# Swapping side chains on a nanobody against acylphosphatase

The target is a bacterial acylphosphatase.

Target sequence: MARKRVVTRVEGMVQGVYFRDYAQKEARGLDLSGWVRNRPDGTVEVVLEGEAEKVELMLAWLHTGSPQAEVKEVQVTEEQPLGDKTAFAIRYN

Starting nanobody: QVQLQESGGGLVQPGGSLRLSCAASGFTFSDTIMSWVRQAPGEGREWVSSILVDSGISYYADSVKGRFTIARDNVKNTLYLLMDSLKSDDTAVYYCARLSGYQYGMSWGQGTQVTVSS

In silico complex, binder last:
């Protein structure tokens, strides 16, 4: 129904634990657009766009992350939807 | 104040069943996505299941699919987790969780211990 876009930073022990692979699987299963990438400061950036309820479900998932992750905080900034319809992807840059 | 109180945990043999409950107050339960999350000793937290509001559709981690059922009662403001075919790997503290509609932070209960005897 309503569309939502968020940009998040996930803090904790979140790199080197397959976080991006799990995030891609979860986000694609929810038919969300956006990306996940590691940042040099040790955080993981996750950008999500899609149906608001599914974005919120993915946000809830981000507070736990992959099985080996230890998520301490998820910082969320809401943005206006861009109409992104592309498949959720891992970025390496 | 948001309050989430889990109950129904205990000691069970492998192959057994348990039903967990989570009493919720301090927010509009019927408008909130609810989740179960578990944490085994020495491990990070693991998402188990969530139930949506509008669609009522339930989502499960692969590790529990076909064995666990999430349910909600919007009249009693209660979330449930029906656990069947329990395995030793299911031993954990189980937390009821909800995502804040404001900053999208996660609120957690105190947890209930589930121990599957080995």

All structures and binding effects here are a model's predictions, presumably reasonable but never measured.

## Step 1: L99N and Y104N

Will L99N and Y104N, both in CDR3 (numbering sequentially along the chain), let the binder engage the target more strongly? No, far less strongly, the model predicts.

In the starting design, our first template, both residues rest against the target's E56 and L59. Y104 also touches target V76 and hydrogen-bonds to K4, E78 and, through its backbone, H63. The variant finds no reliable pose, perhaps because small, polar asparagines cannot cover that surface.

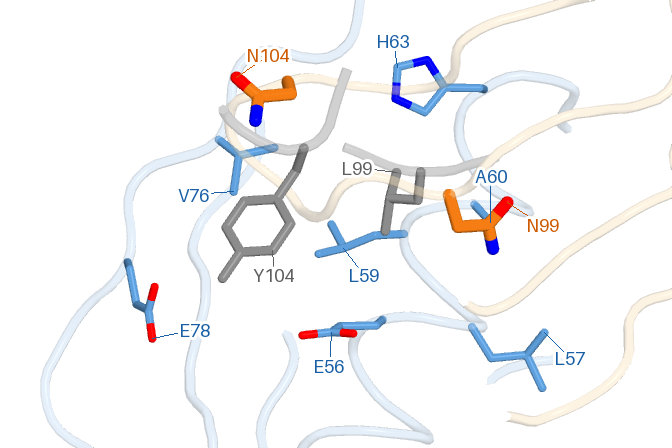
L99N and Y104N on the template's pose near target E56, L59 and V76, with old side chains gray, new ones orange and target residues blue. Dashes in these pictures mark polar contacts in a single prediction; the description keeps to bonds found in a majority of the models.

## Step 2: Y104R and M106D

What's the likely effect of Y104R and M106D? Likely a large loss in binding.

M106, also in CDR3, normally lies against the target's A60 and H63. With charges replacing both tyrosine and methionine, the model cannot place the binder with confidence. Either swap could be responsible.

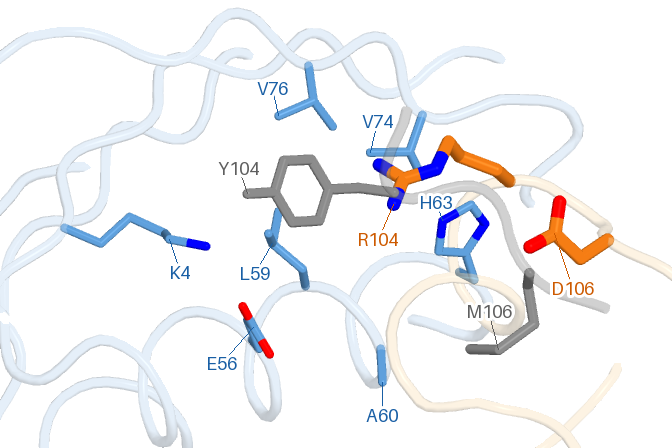
Y104R and M106D on the template's pose, beside target K4, L59, A60 and H63.

## Step 3: G101L and G105Q

True or false: G101L and G105Q in CDR3 change binding very little. False; predicted binding improves.

L101 reaches target E56, while the binder's L99 gives up that contact. G105 only grazes target H63, and Q105 has no lasting partner. Leucine's added surface may explain the gain, though neither swap is tested alone. Both enter the template.

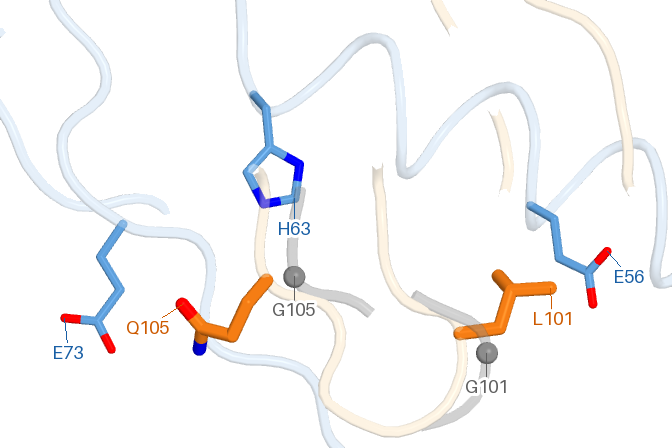
G101L and G105Q with target E56, H63 and E73.

## Step 4: S35I and M106D

Up, down, or flat: binding after S35I and M106D? Down sharply, in the prediction.

In the template, CDR1's S35 brushes target A60, which the binder's M106 also covers. The variant has no dependable pose. Burying aspartate beside alanine would be costly, but the bulkier isoleucine may contribute too.

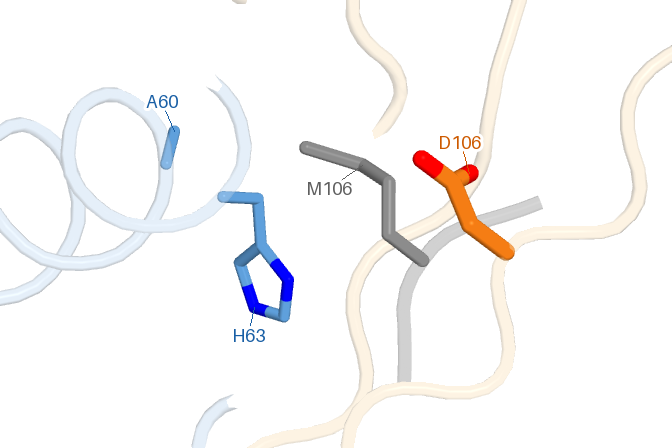
M106D beside target A60 and H63.

## Step 5: I33V and Y104H

Will I33V and Y104H strengthen the binder's hold? No, the modelled hold is much weaker.

CDR1's I33 presses on target E56, whereas valine only skims E56 and L57. Histidine at 104 keeps target V76 but loses L59. Both side chains shrink, so thinner packing is a plausible cause.

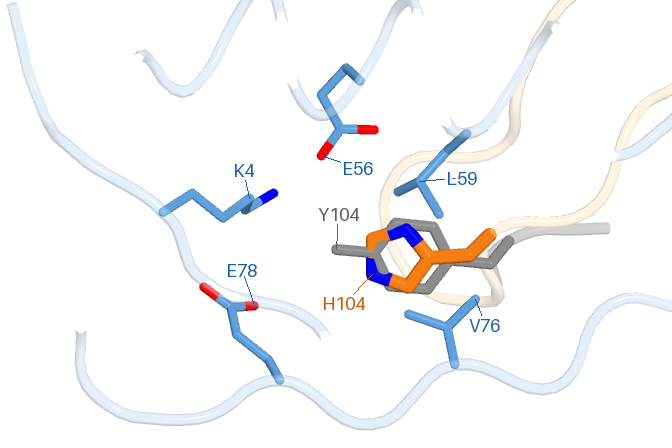
Y104H among target K4, L59, V76 and E78.

## Step 6: I33R and L52N

What should we expect from I33R and, in CDR2, L52N? Likely a steep loss in binding.

R33 forms a salt bridge with target E56 and also reaches E53 and L57. N52 gains a hydrogen bond to target E53 but loses leucine's contact with L57. Polar groups must shed water to pair up, and these new bonds may not repay that cost.

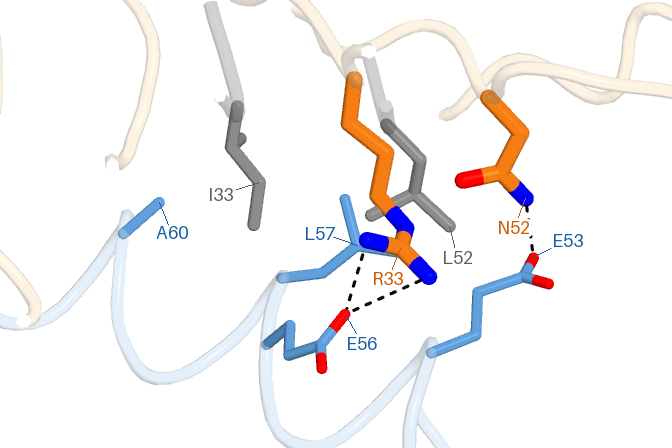
I33R and L52N against target E53, E56 and L57.

## Step 7: L101P and Y104G

True or false: L101P and Y104G leave binding much as it is. False; computed binding deteriorates badly.

The binder adopts a different pose. Position 101 trades target E56 for a backbone hydrogen bond to W61, and position 104 leaves target L59 and V76 to hover near K25, E26 and G29. Rigid proline and flexible glycine may reshape CDR3 as well as strip its packing.

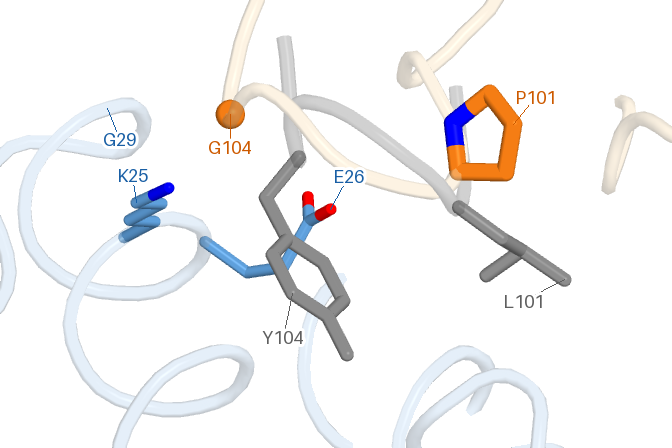
L101P and Y104G with target K25, E26 and G29, the old binder laid onto the new pose.

## Step 8: T32S and Q105K

Up, down, or flat: binding after T32S in CDR1 and Q105K in CDR3? Up, by a wide predicted margin.

Neither position holds a steady contact before or after, so the contacts don't explain this. Lysine might suit the acidic target surface from a distance, but that is conjecture. The template takes both swaps.

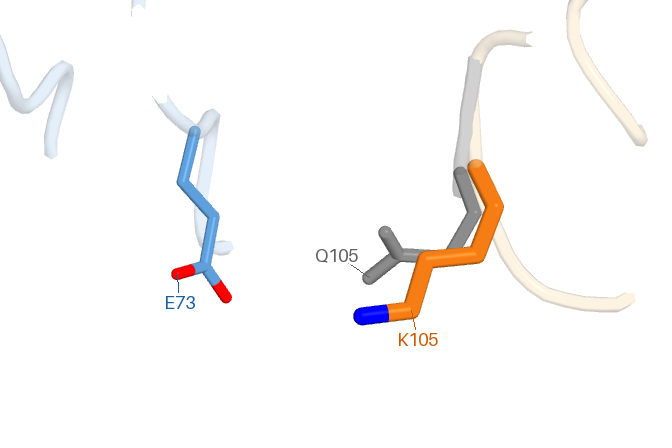
Q105K shown with target E73.

## Step 9: S35L and L52Y

Will S35L and L52Y let the binder engage more strongly? No, about as strongly, according to the model.

L35 settles against target A60, but the binder's I33 and M106 lose their contacts there. Y52 keeps target E53 and L57 and adds packing and a hydrogen bond with E56. Gains and losses may cancel, and the template stays.

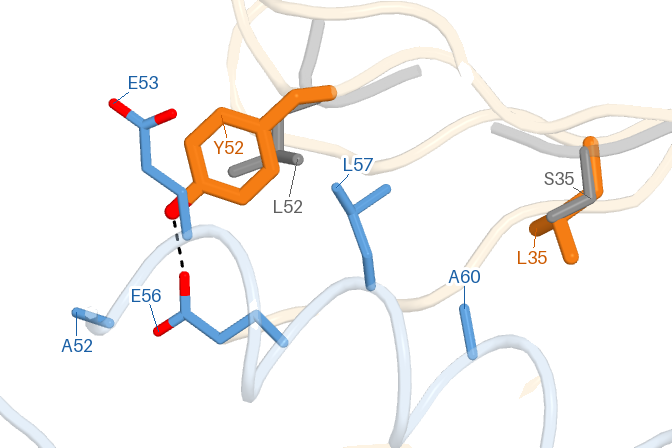
S35L and L52Y with target E53, E56, L57 and A60.

## Step 10: I33V and Y102K

What's the likely effect of I33V and Y102K? Likely a gain in binding.

This time valine keeps isoleucine's contacts, here target E56 and A60. CDR3's position 102 has no steady partner either way, so the contacts leave the gain unexplained. Valine's acceptability here does suggest that Y104H is the main problem in step 5. Both I33V and Y102K join the template.

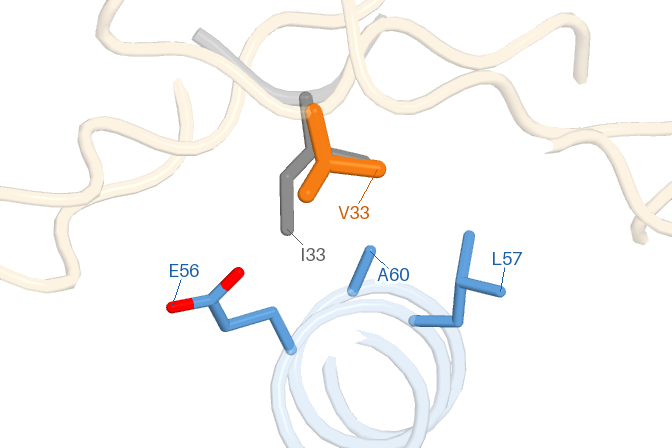
I33V beside target E56, L57 and A60.

## Step 11: L101I and Y104D

True or false: L101I and Y104D make little difference. False; predicted binding falls steeply.

I101 still meets target E56. D104 keeps target V76 but loses L59 and the hydrogen bonds to K4 and E78. Aspartate looks the likelier culprit, since it lacks tyrosine's broad ring and reach.

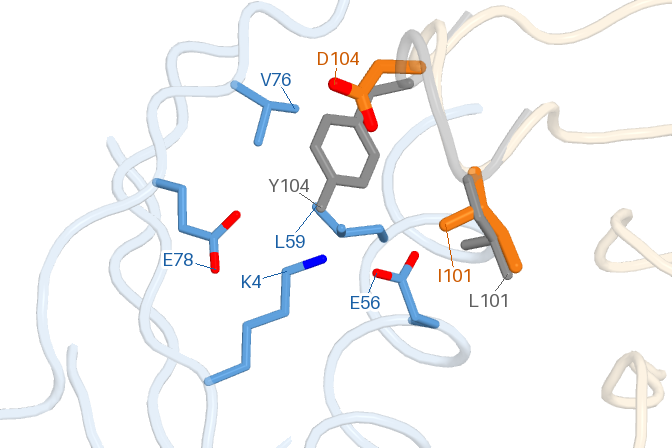
L101I and Y104D with target K4, E56, L59, V76 and E78.

## Step 12: L52I and L101R

Up, down, or flat: binding after L52I and L101R? Flat, as modelled.

I52 preserves leucine's contacts with target E53 and L57. R101 replaces packing on target E56 with salt bridges to E53 and E56. That may be an even trade, and neither swap is kept.

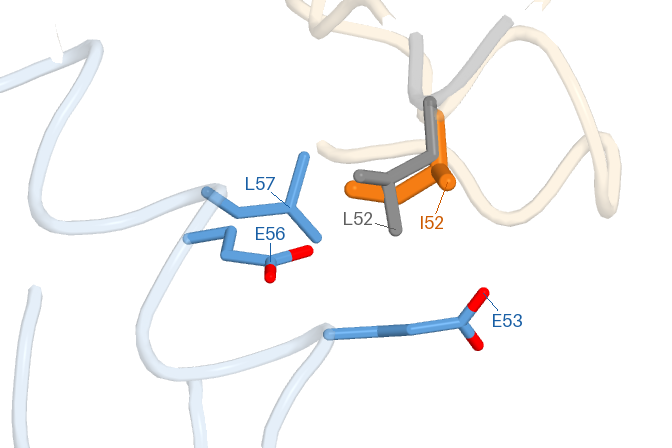
L52I against target E53, E56 and L57.

## Step 13: S55K and M106T

Will S55K and M106T tighten the interaction? No, its expected strength is about the same.

In CDR2, K55 turns serine's hydrogen bond with target E53 into a salt bridge with some packing. T106 loses target A60 but stays against H63 and hydrogen-bonds to it. Methionine thus seems replaceable, at least in this pairing. The template is unchanged.

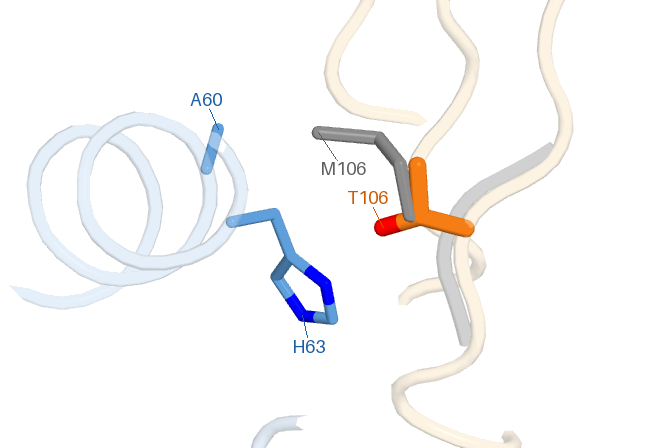
M106T with target A60 and H63.

## Step 14: Y104P and M106G

What are Y104P and M106G likely to do? Likely weaken binding greatly.

The pose shifts. P104 abandons tyrosine's partners for target E73, Q75 and a backbone hydrogen bond with V74, while G106 scarcely reaches H63. The framework makes new contacts with target T64 and P67, but the binder's V33 loses target E56 and A60, and its W47 loses T64. The new contacts apparently cannot replace the old.

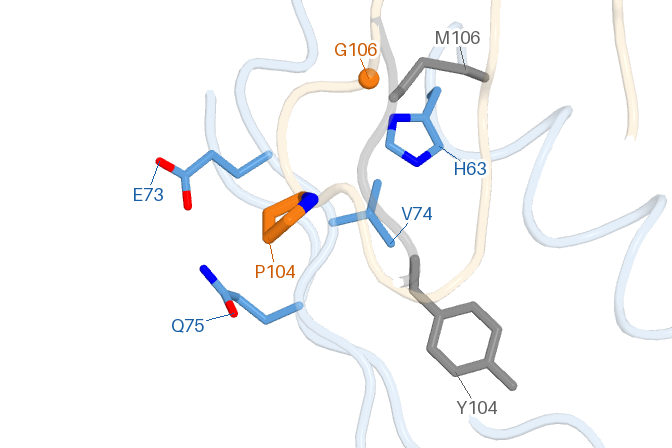
Y104P and M106G near target H63, E73, V74 and Q75, the old binder laid onto the new pose.

## Step 15: S55Y and L101D

True or false: S55Y and L101D hardly alter binding. False; modelled binding deteriorates.

Y55 leans on target E53 without serine's hydrogen bond. D101 loses touch with target E56, plausibly through charge repulsion, since isoleucine and arginine both keep contact there. The binder's Y104 gains a backbone hydrogen bond to target H63, seemingly too little to compensate.

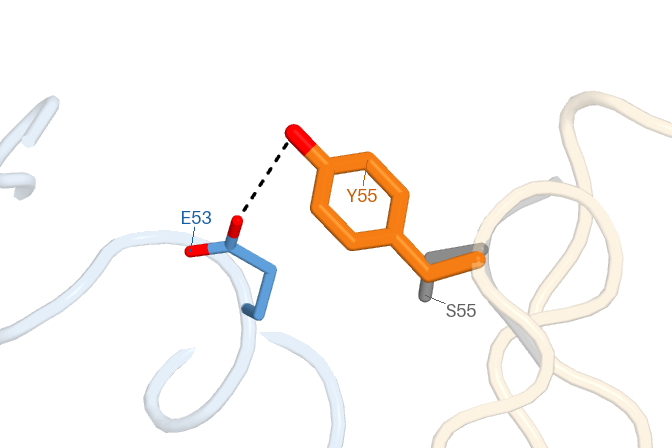
S55Y beside target E53.

## Step 16: Y104M and M106E

Up, down, or flat: binding after Y104M and M106E? Far down, the model predicts.

No convincing pose emerges. Methionine is hydrophobic but lacks tyrosine's hydroxyl for bonding to target K4 and E78. Glutamate, like aspartate earlier, may be a poor match for the patch at target A60 and H63.

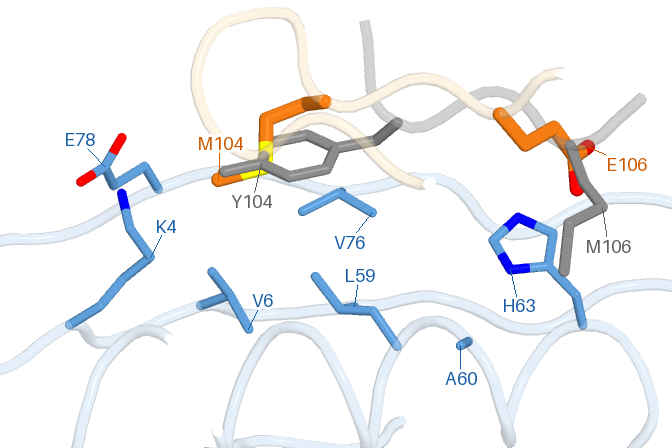
Y104M and M106E with target K4, L59, A60, H63 and E78.

## Step 17: V33W and Y59N

Will V33W and Y59N let the binder engage more strongly? No, predicted binding is far weaker.

W33 keeps target E56 but exchanges A60 for L59. CDR2's Y59 hydrogen-bonds to target E26 and rests on L30, whereas asparagine touches L57 instead. The binder's S55 also loses its bond to target E53, and its L101 comes off E56, perhaps because bulky tryptophan disturbs the fit.

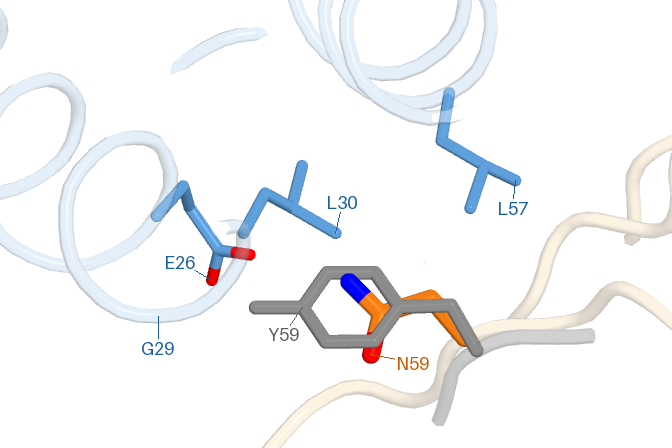
Y59N among target E26, G29, L30 and L57.

## What this target wants

The best design is the template from step 10, with far better predicted binding than the start. It carries T32S, I33V, G101L, Y102K and G105K.

Final sequence: QVQLQESGGGLVQPGGSLRLSCAASGFTFSDSVMSWVRQAPGEGREWVSSILVDSGISYYADSVKGRFTIARDNVKNTLYLLMDSLKSDDTAVYYCARLSLKQYKMSWGQGTQVTVSS

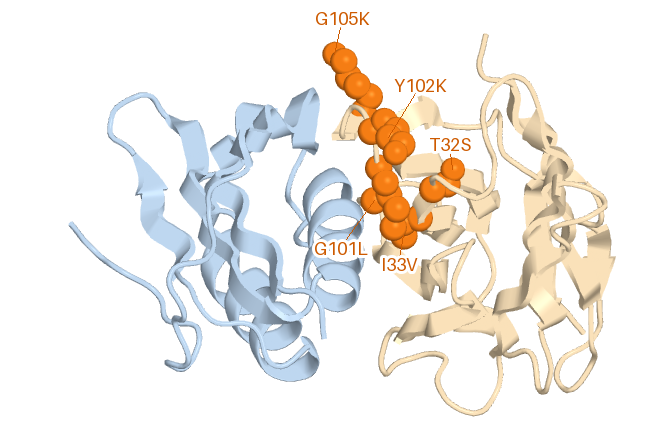
The final complex, target pale blue and binder pale orange, with side chains that differ from the start as orange spheres.

The predictions favor moderately sized hydrophobic side chains along the target helix from E53 to H63, supplied by the binder's V33, L52, L99, L101 and M106. Most consistently, they favor tyrosine at 104, which covers target L59 and V76 and hydrogen-bonds to K4 and E78. Every variant replacing it fares far worse, though each carries a second swap.

Around this core, binder W47 lies on target W61 and T64, and binder S55, Y59 and D62 make polar links to target E53, E26 and K25 respectively. Positive charge appears acceptable at binder positions 55 and 101, and lysines at 102 and 105 accompany predicted gains without steady contacts.

The predictions argue against acidic residues at 101 or 106, very large ones at 33, and asparagine at 52, 59 or 99, with the caveat that all were tried in pairs. New polar bonds bring no clear predicted benefit where they come at the expense of packing.